A tyrosine near the start of the target chain offers a broad aromatic ring at the binding site, alongside small hydrophobic side chains and a cluster of arginines. The target is a MarR family winged helix-turn-helix transcriptional regulator from Pseudomonadota, and the binder is an 87-residue minibinder. All structures and binding effects described here are inferred by computation, not observed in experiments.

Target sequence: MIQHVPYWSYVVLPALLRRARTTYGDAMRKALAAVGCEDMPRNGLYVVGALSHGDLKLGDIIAQLGVSKQAGGQLVDALVLRGYVERAVDPEDRRRFVLTLTDRGRRAAAAQAIARDAIDEELIERLGEDKVMHAREVLGTLIDLRREGADAGQ

Starting binder sequence: GPTVDELTDMFFALVKEYANNPGMTAEERISQVEQLGAVAEGLAQIIEDARAADDIDEEEIEDAQFILLGTLDFMAFMLRKYPSDFQ

Here is the predicted structure of the unmutated complex.
Amino acid sequence: MIQHVPYWSYVVLPALLRRARTTYGDAMRKALAAVGCEDMPRNGLYVVGALSHGDLKLGDIIAQLGVSKQAGGQLVDALVLRGYVERAVDPEDRRRFVLTLTDRGRRAAAAQAIARDAIDEELIERLGEDKVMHAREVLGTLIDLRREGADAGQ
Amino acid sequence: GPTVDELTDMFFALVKEYANNPGMTAEERISQVEQLGAVAEGLAQIIEDARAADDIDEEEIEDAQFILLGTLDFMAFMLRKYPSDFQ
Repeated sequence: MIQHVPYWSYVVLPALLRRARTTYGDAMRKALAAVGCEDMPRNGLYVVGALSHGDLKLGDIIAQLGVSKQAGGQLVDALVLRGYVERAVDPEDRRRFVLTLTDRGRRAAAAQAIARDAIDEELIERLGEDKVMHAREVLGTLIDLRREGADAGQ
Repeated sequence: GPTVDELTDMFFALVKEYANNPGMTAEERISQVEQLGAVAEGLAQIIEDARAADDIDEEEIEDAQFILLGTLDFMAFMLRKYPSDFQ
């Protein structure tokens, strides 16, 4: 049997990670286009996905994205303008806003989740649950290394 | 000029061509490194242009930087593995 060296053996992991996530992004954007949501801002799908699990405050979104208050506010403004998200006064603190999905936002959240899940299922079908779980361990470890580095730099 | 996505496609096509052709000649390897150099120059130009812009796109810069890293690393691998090709 001839040994094959797959192409990804020649590519450093940061470049592989950058390219591999495009598979999810392309599939999710295609799904959004299919339901009339093609004007979704680039980082908007993360906000819409987070809001599908419950209402969030602007501060939570800014923290999750790791962006400035200005950039986070601009993103939310774009989502409101395009009809994915609406602001409501926080019933527990009338000086703050809670963000909620509109009907269009819920449609977008469902479409992108289906596309993401379909890719996850394809990976499991091709590779088996064990290999997919090992890949998740690698990614989780990378996340932990970043947090440990940040703590050490304090 | 080419986008980060187009230059990324070119990089991976070159890596796949190398991986799928164990009989690649020295002339073909030299051509590969020349094309990789062009990809690297394009990515470096995108980074420079983005940093000079009034509204800096930090995500575009980071994307280009990771692919540039991969491109330079693969070029270095080729130069190290085939030193007589590039004397």

That tyrosine is target Y10, and it is surrounded by binder V15, Y18 and A19 from helix 1 and F74 and F77 from helix 3. Each mutant is made from the working design, the best so far, and compared with it.

## Mutant 1: positions 18 and 73

The interaction between the target and the Y18→K, D73→Y mutant is predicted to suffer. Binder K18 still reaches target Y10, and binder Y73 lies against target V12 as the aspartate did. Lysine may be a poorer partner for an aromatic ring, but the contacts do not show which substitution is responsible.

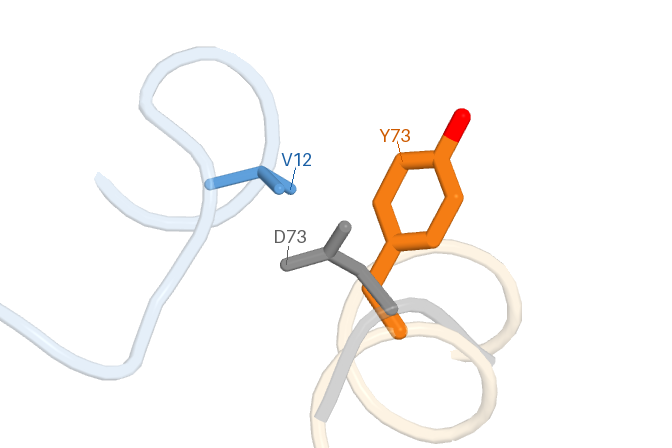
D73→Y beside target V12, with the old side chain gray, the new one orange and target residues blue. The close-ups each come from a single predicted structure, whose polar contacts are dashed; the discussion ignores those that don't recur across predictions.

## Mutant 2: positions 11 and 74

With F11→M and F74→W, predicted binding deteriorates. Binder F11 rests against target V11, whereas the flexible methionine finds no lasting partner. Binder W74 keeps the contact with target Y10. The lost hydrophobic contact is a plausible cause, although the larger tryptophan could also contribute.

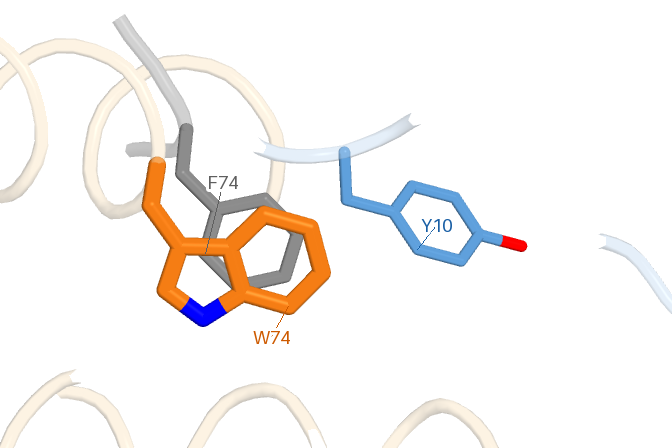
F74→W beside target Y10.

## Mutant 3: position 18

The Y18→I mutant's computed affinity probably sinks below that of the working design. Isoleucine is hydrophobic, but shorter than tyrosine and branched near the backbone, and it loses touch with target Y10. This lone substitution suggests that the reach and flat face of the binder's ring are useful here.

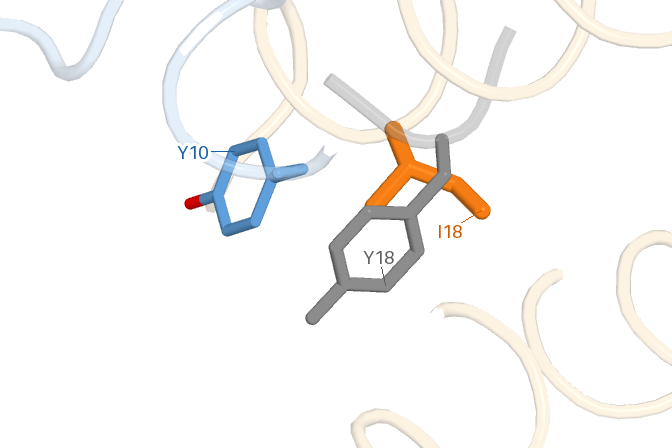
Y18→I with target Y10.

## Mutant 4: position 9

In the D9→H mutant, the modelled interaction with the target is preserved. Binder D9 forms a salt bridge with target R19, which histidine only grazes. However, binder D5, one helical turn away, now pairs with that arginine and may compensate. The working design keeps D9.

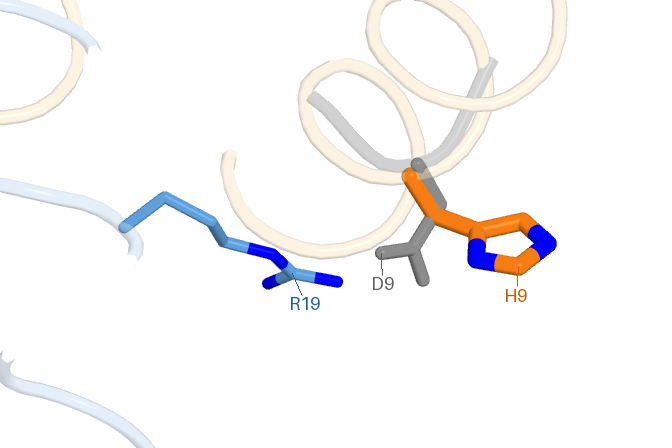
D9→H near target R19.

## Mutant 5: positions 59 and 77

For the E59→I, F77→A mutant, we would expect binding on par with the working design's. Binder position 59 trades salt bridges with target R21 and R42 for packing against target N43, L65 and V67, while A77 no longer reaches target Y10.

Elsewhere, binder D5 pairs with target R42, and binder D57 and E58 form hydrogen bonds to target N43 and S68, respectively. Gains and losses may cancel, and neither substitution is retained.

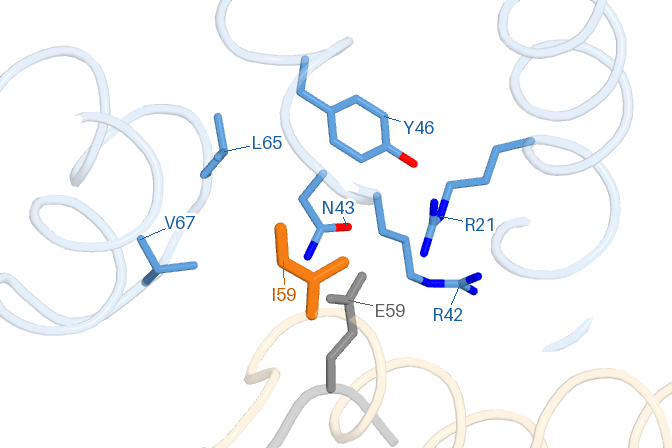
E59→I among target R21, R42, N43, L65 and V67.

## Mutant 6: positions 67 and 73

Binding after I67→Y and D73→T is predicted to be about the same. The larger binder Y67 shifts from target A15 to target R18 and R19, whose long side chains can lie along a ring. Binder T73 stays against target V12, and binder D5 gains a salt bridge with target R19. The mutant is set aside.

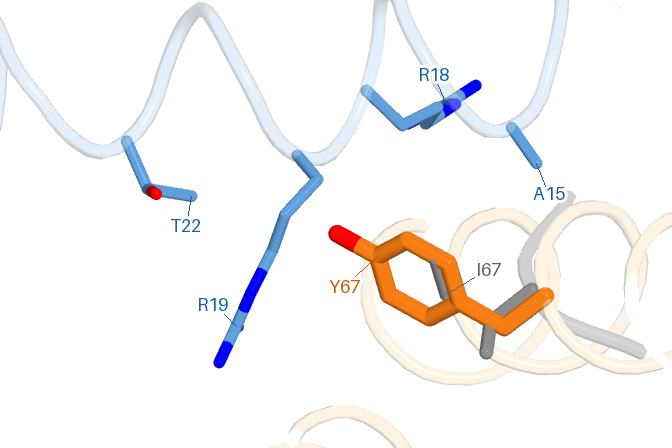
I67→Y near target A15, R18 and R19.

## Mutant 7: position 59

The interaction between the target and the E59→R mutant is computed to be essentially unaffected. Reversing the charge removes the salt bridges with target R21 and R42 and puts a positive group close to R21. That this costs so little suggests the glutamate's bridges contribute little overall. E59 stays in the working design.

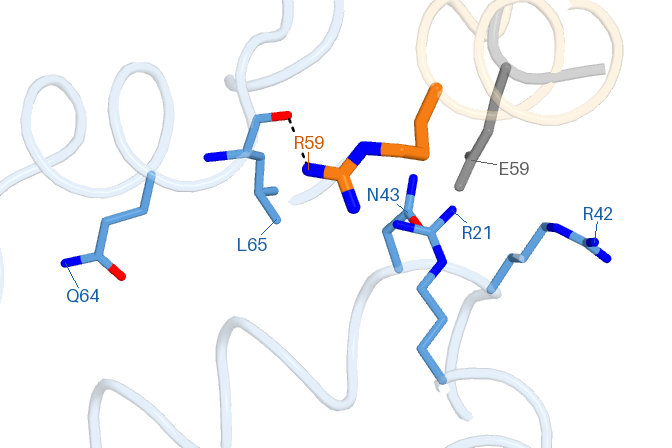
E59→R near target R21 and R42.

## Mutant 8: position 4

With V4→D, predicted binding improves. The valine, near the start of binder helix 1, has no persistent target contact, whereas aspartate forms a salt bridge with target R18. An acid here probably helps by complementing the arginine cluster without sacrificing an existing contact. This mutant becomes the working design.

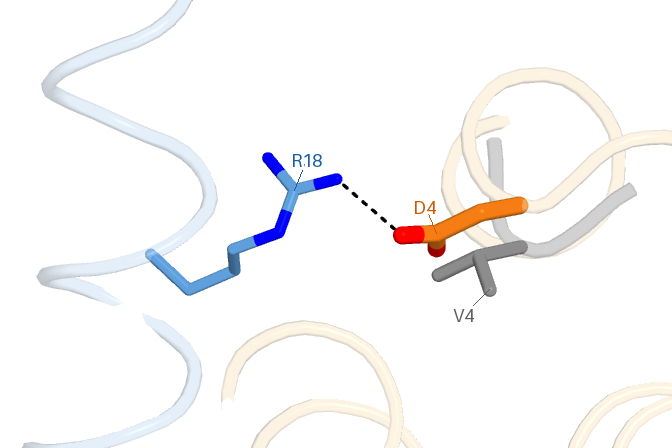
V4→D beside target R18.

## Mutant 9: position 66

The F66→L mutant's computed affinity probably stays level with that of the working design. Binder F66 covers target P14 and R18, while the smaller leucine keeps only R18. A contact between binder P22 and target H4 also disappears. An aromatic ring seems dispensable here, but with no gain, F66 remains.

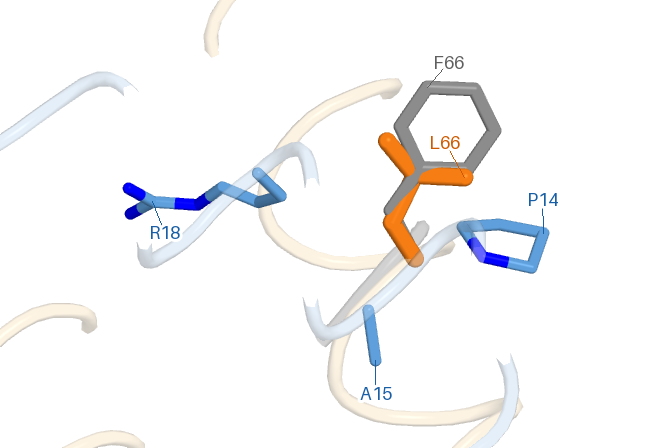
F66→L beside target P14, A15 and R18.

## Mutant 10: positions 59 and 62

In the E59→L, E62→R mutant, the modelled interaction is strengthened. Binder E59 by now only brushes target R21 and N43, whereas leucine settles against target N43 and V67. Binder E62 has no stable partner, but arginine donates hydrogen bonds to the backbone of target L65 and G66, whose carbonyl oxygens suit a donor better than an acid.

Binder E58 also gains hydrogen bonds to target S68, and binder D5 pairs with target R42, while the binder's P22 leaves target H4. The credit cannot be divided, and both substitutions enter the working design.

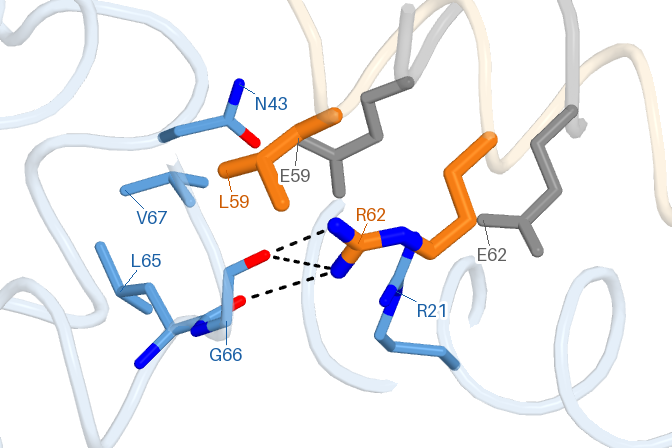
E59→L and E62→R with target R21, N43, L65, G66 and V67.

## Mutant 11: positions 12 and 66

For the F12→W, F66→Y mutant, we would expect weaker binding than the working design's. Binder W12 still meets target Y7, V11, L16 and R19, and binder Y66 still meets target P14 and R18. However, binder D5 loses its salt bridges with target R18 and R42. The bulkier side chains may shift the helices, though neither can be singled out.

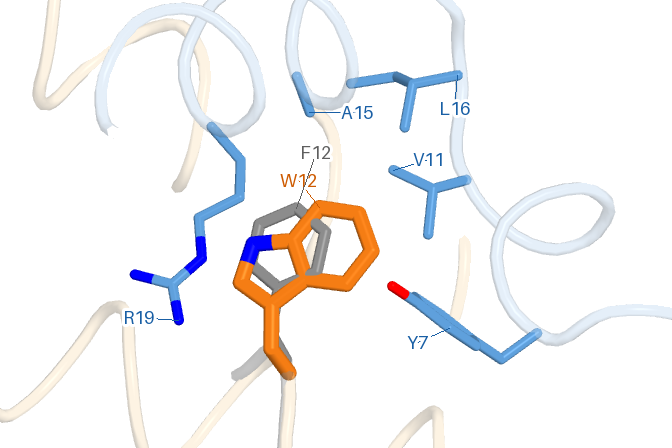
F12→W among target Y7, V11, A15, L16 and R19.

## Mutant 12: positions 20 and 60

Binding after N20→R and E60→L is predicted to be better than the working design's. Binder position 20 has no lasting target contact before or after. Position 60 starts without one, but leucine lies against target R42, whose stem offers nonpolar surface. Binder D5 loses its bridge to that arginine. The new packing is the visible gain, although a contribution from binder R20 cannot be excluded. Both substitutions are carried forward.

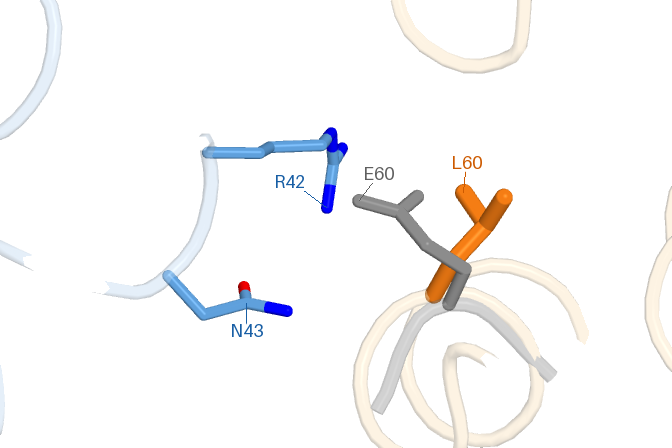
E60→L beside target R42 and N43.

## Mutant 13: positions 18 and 63

The interaction between the target and the Y18→R, D63→P mutant is predicted to suffer severely. The new binder arginine still touches target Y10. Binder P63 keeps contact with target R18 but lacks the salt bridge that D63 now makes with target R21.

Proline also tends to distort a helix, which could explain why binder D57 and E58 part from target N43 and A71. Binder D4 loses its bridge to target R42, and a new contact between binder P22 and target I2 does not make up the deficit.

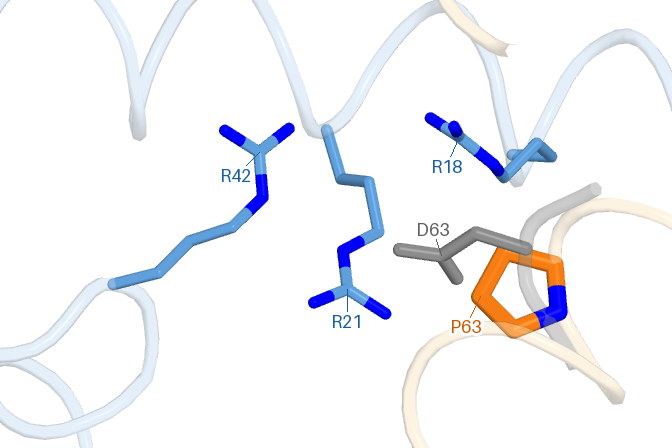
D63→P near target R18, R21 and R42.

## Mutant 14: position 60

With L60→I, predicted binding deteriorates. The isomer barely reaches target R42, and binder D57 and E58 again lose their contacts with target N43 and A71. Since the two side chains have the same size, shape is the likely explanation: isoleucine branches closer to the backbone and is less favorable in a helix.

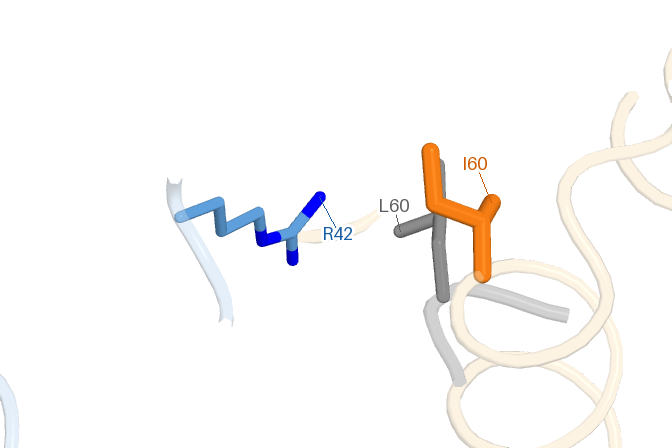
L60→I beside target R42.

## Mutant 15: positions 59 and 63

The L59→V, D63→L mutant's computed affinity probably sinks far below that of the working design. No reliable bound arrangement emerges, so its contacts are unknown. Valine shortens the binder side chain that meets target N43 and V67, and leucine removes the charge that pairs with target R21. Either could contribute.

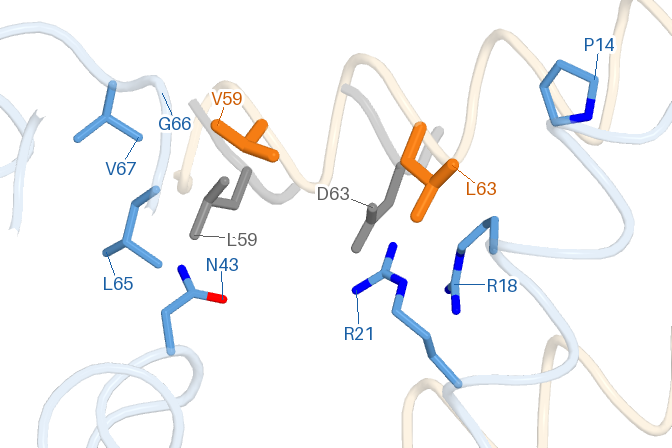
L59→V and D63→L, laid onto the working design's pose, near target R18, R21, N43 and V67.

## Mutant 16: position 12

In the F12→H mutant, the modelled interaction is greatly weakened, and the binder cannot be placed on the target with confidence. Binder F12 nestles among target Y7, V11, L16 and R19. Histidine is also a ring, but smaller and polar, so the result suggests that this largely hydrophobic patch needs a nonpolar occupant.

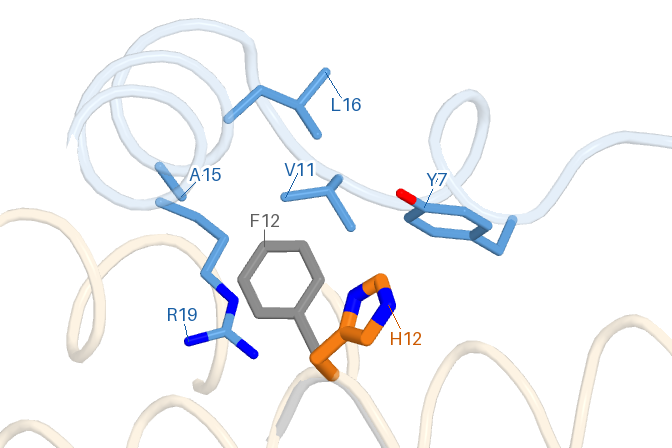
F12→H, laid onto the working design's pose, among target Y7, V11, A15, L16 and R19.

## Mutant 17: position 63

For the D63→Q mutant, we would expect weaker binding than the working design's. Glutamine preserves the contact with target R18 but, being neutral, cannot form the salt bridge with target R21. This single substitution points to the value of the charge, consistent with the mutants carrying proline or leucine here.

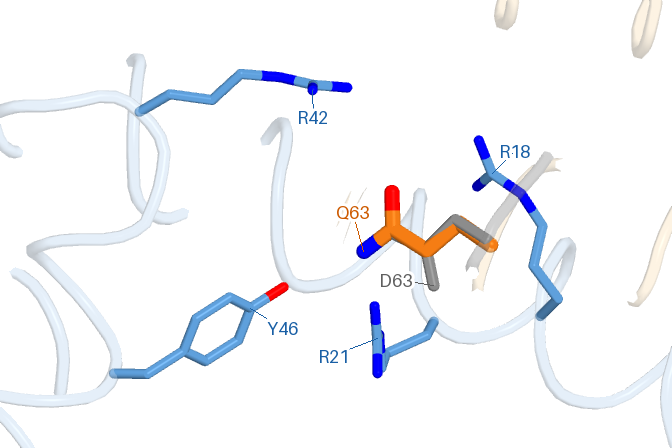
D63→Q among target R18, R21, R42 and Y46.

## Mutant 18: positions 18 and 66

Binding after Y18→D and F66→L is predicted to be far worse than the working design's. The short, charged binder D18 loses target Y10, while binder L66 touches both target P14 and R18. Because F66→L alone is about neutral in an earlier background, the loss of the tyrosine is the likelier cause.

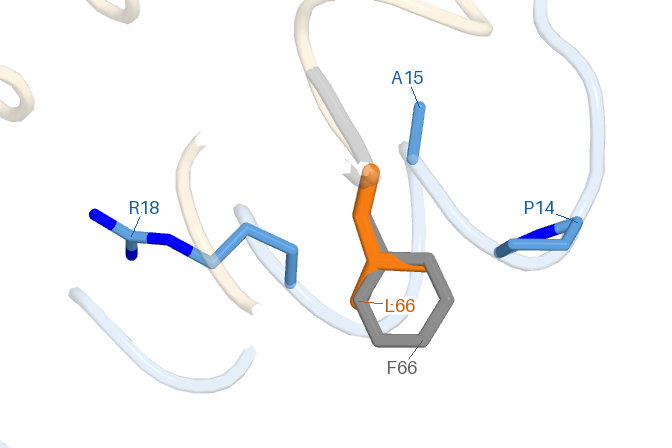
F66→L beside target P14, A15 and R18.

## What the target wants

The best design overall is mutant 12, which carries V4→D, N20→R, E59→L, E60→L and E62→R. It is predicted to bind far better than the starting design, and its interface is modelled with confidence.

Final binder sequence: GPTDDELTDMFFALVKEYARNPGMTAEERISQVEQLGAVAEGLAQIIEDARAADDIDELLIRDAQFILLGTLDFMAFMLRKYPSDFQ

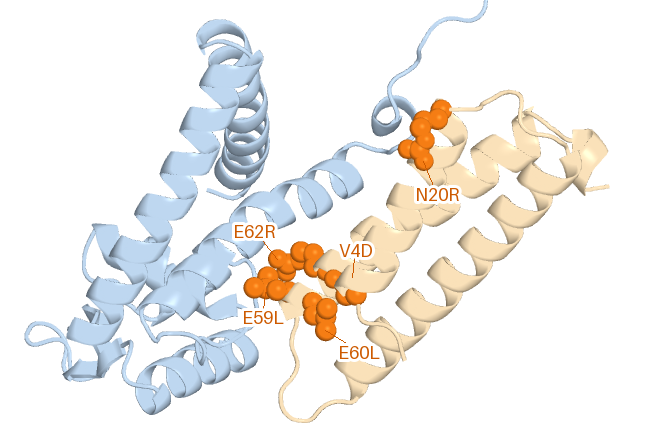
The final complex, with the target pale blue, the binder pale orange and side chains that differ from the start shown as orange spheres.

The predictions favor an aromatic core on binder helix 1, with F12 among target Y7, V11, L16 and R19, and Y18 against target Y10. Binder F11 probably contributes too. Around the target's arginines, they favor acids at binder position 4, which pairs with R18 and R42 in the final model, and at position 63, facing R21.

On binder helix 3, they favor leucine at 60 against target R42, and the combination of leucine at 59 with arginine at 62 along the target loop around G66 and V67. Positions 9 and 66 appear more tolerant.

The predictions argue against a polar ring at binder position 12, short or charged replacements at 18, isoleucine at 60, and removal of the charge at 63, particularly by a helix-disrupting proline.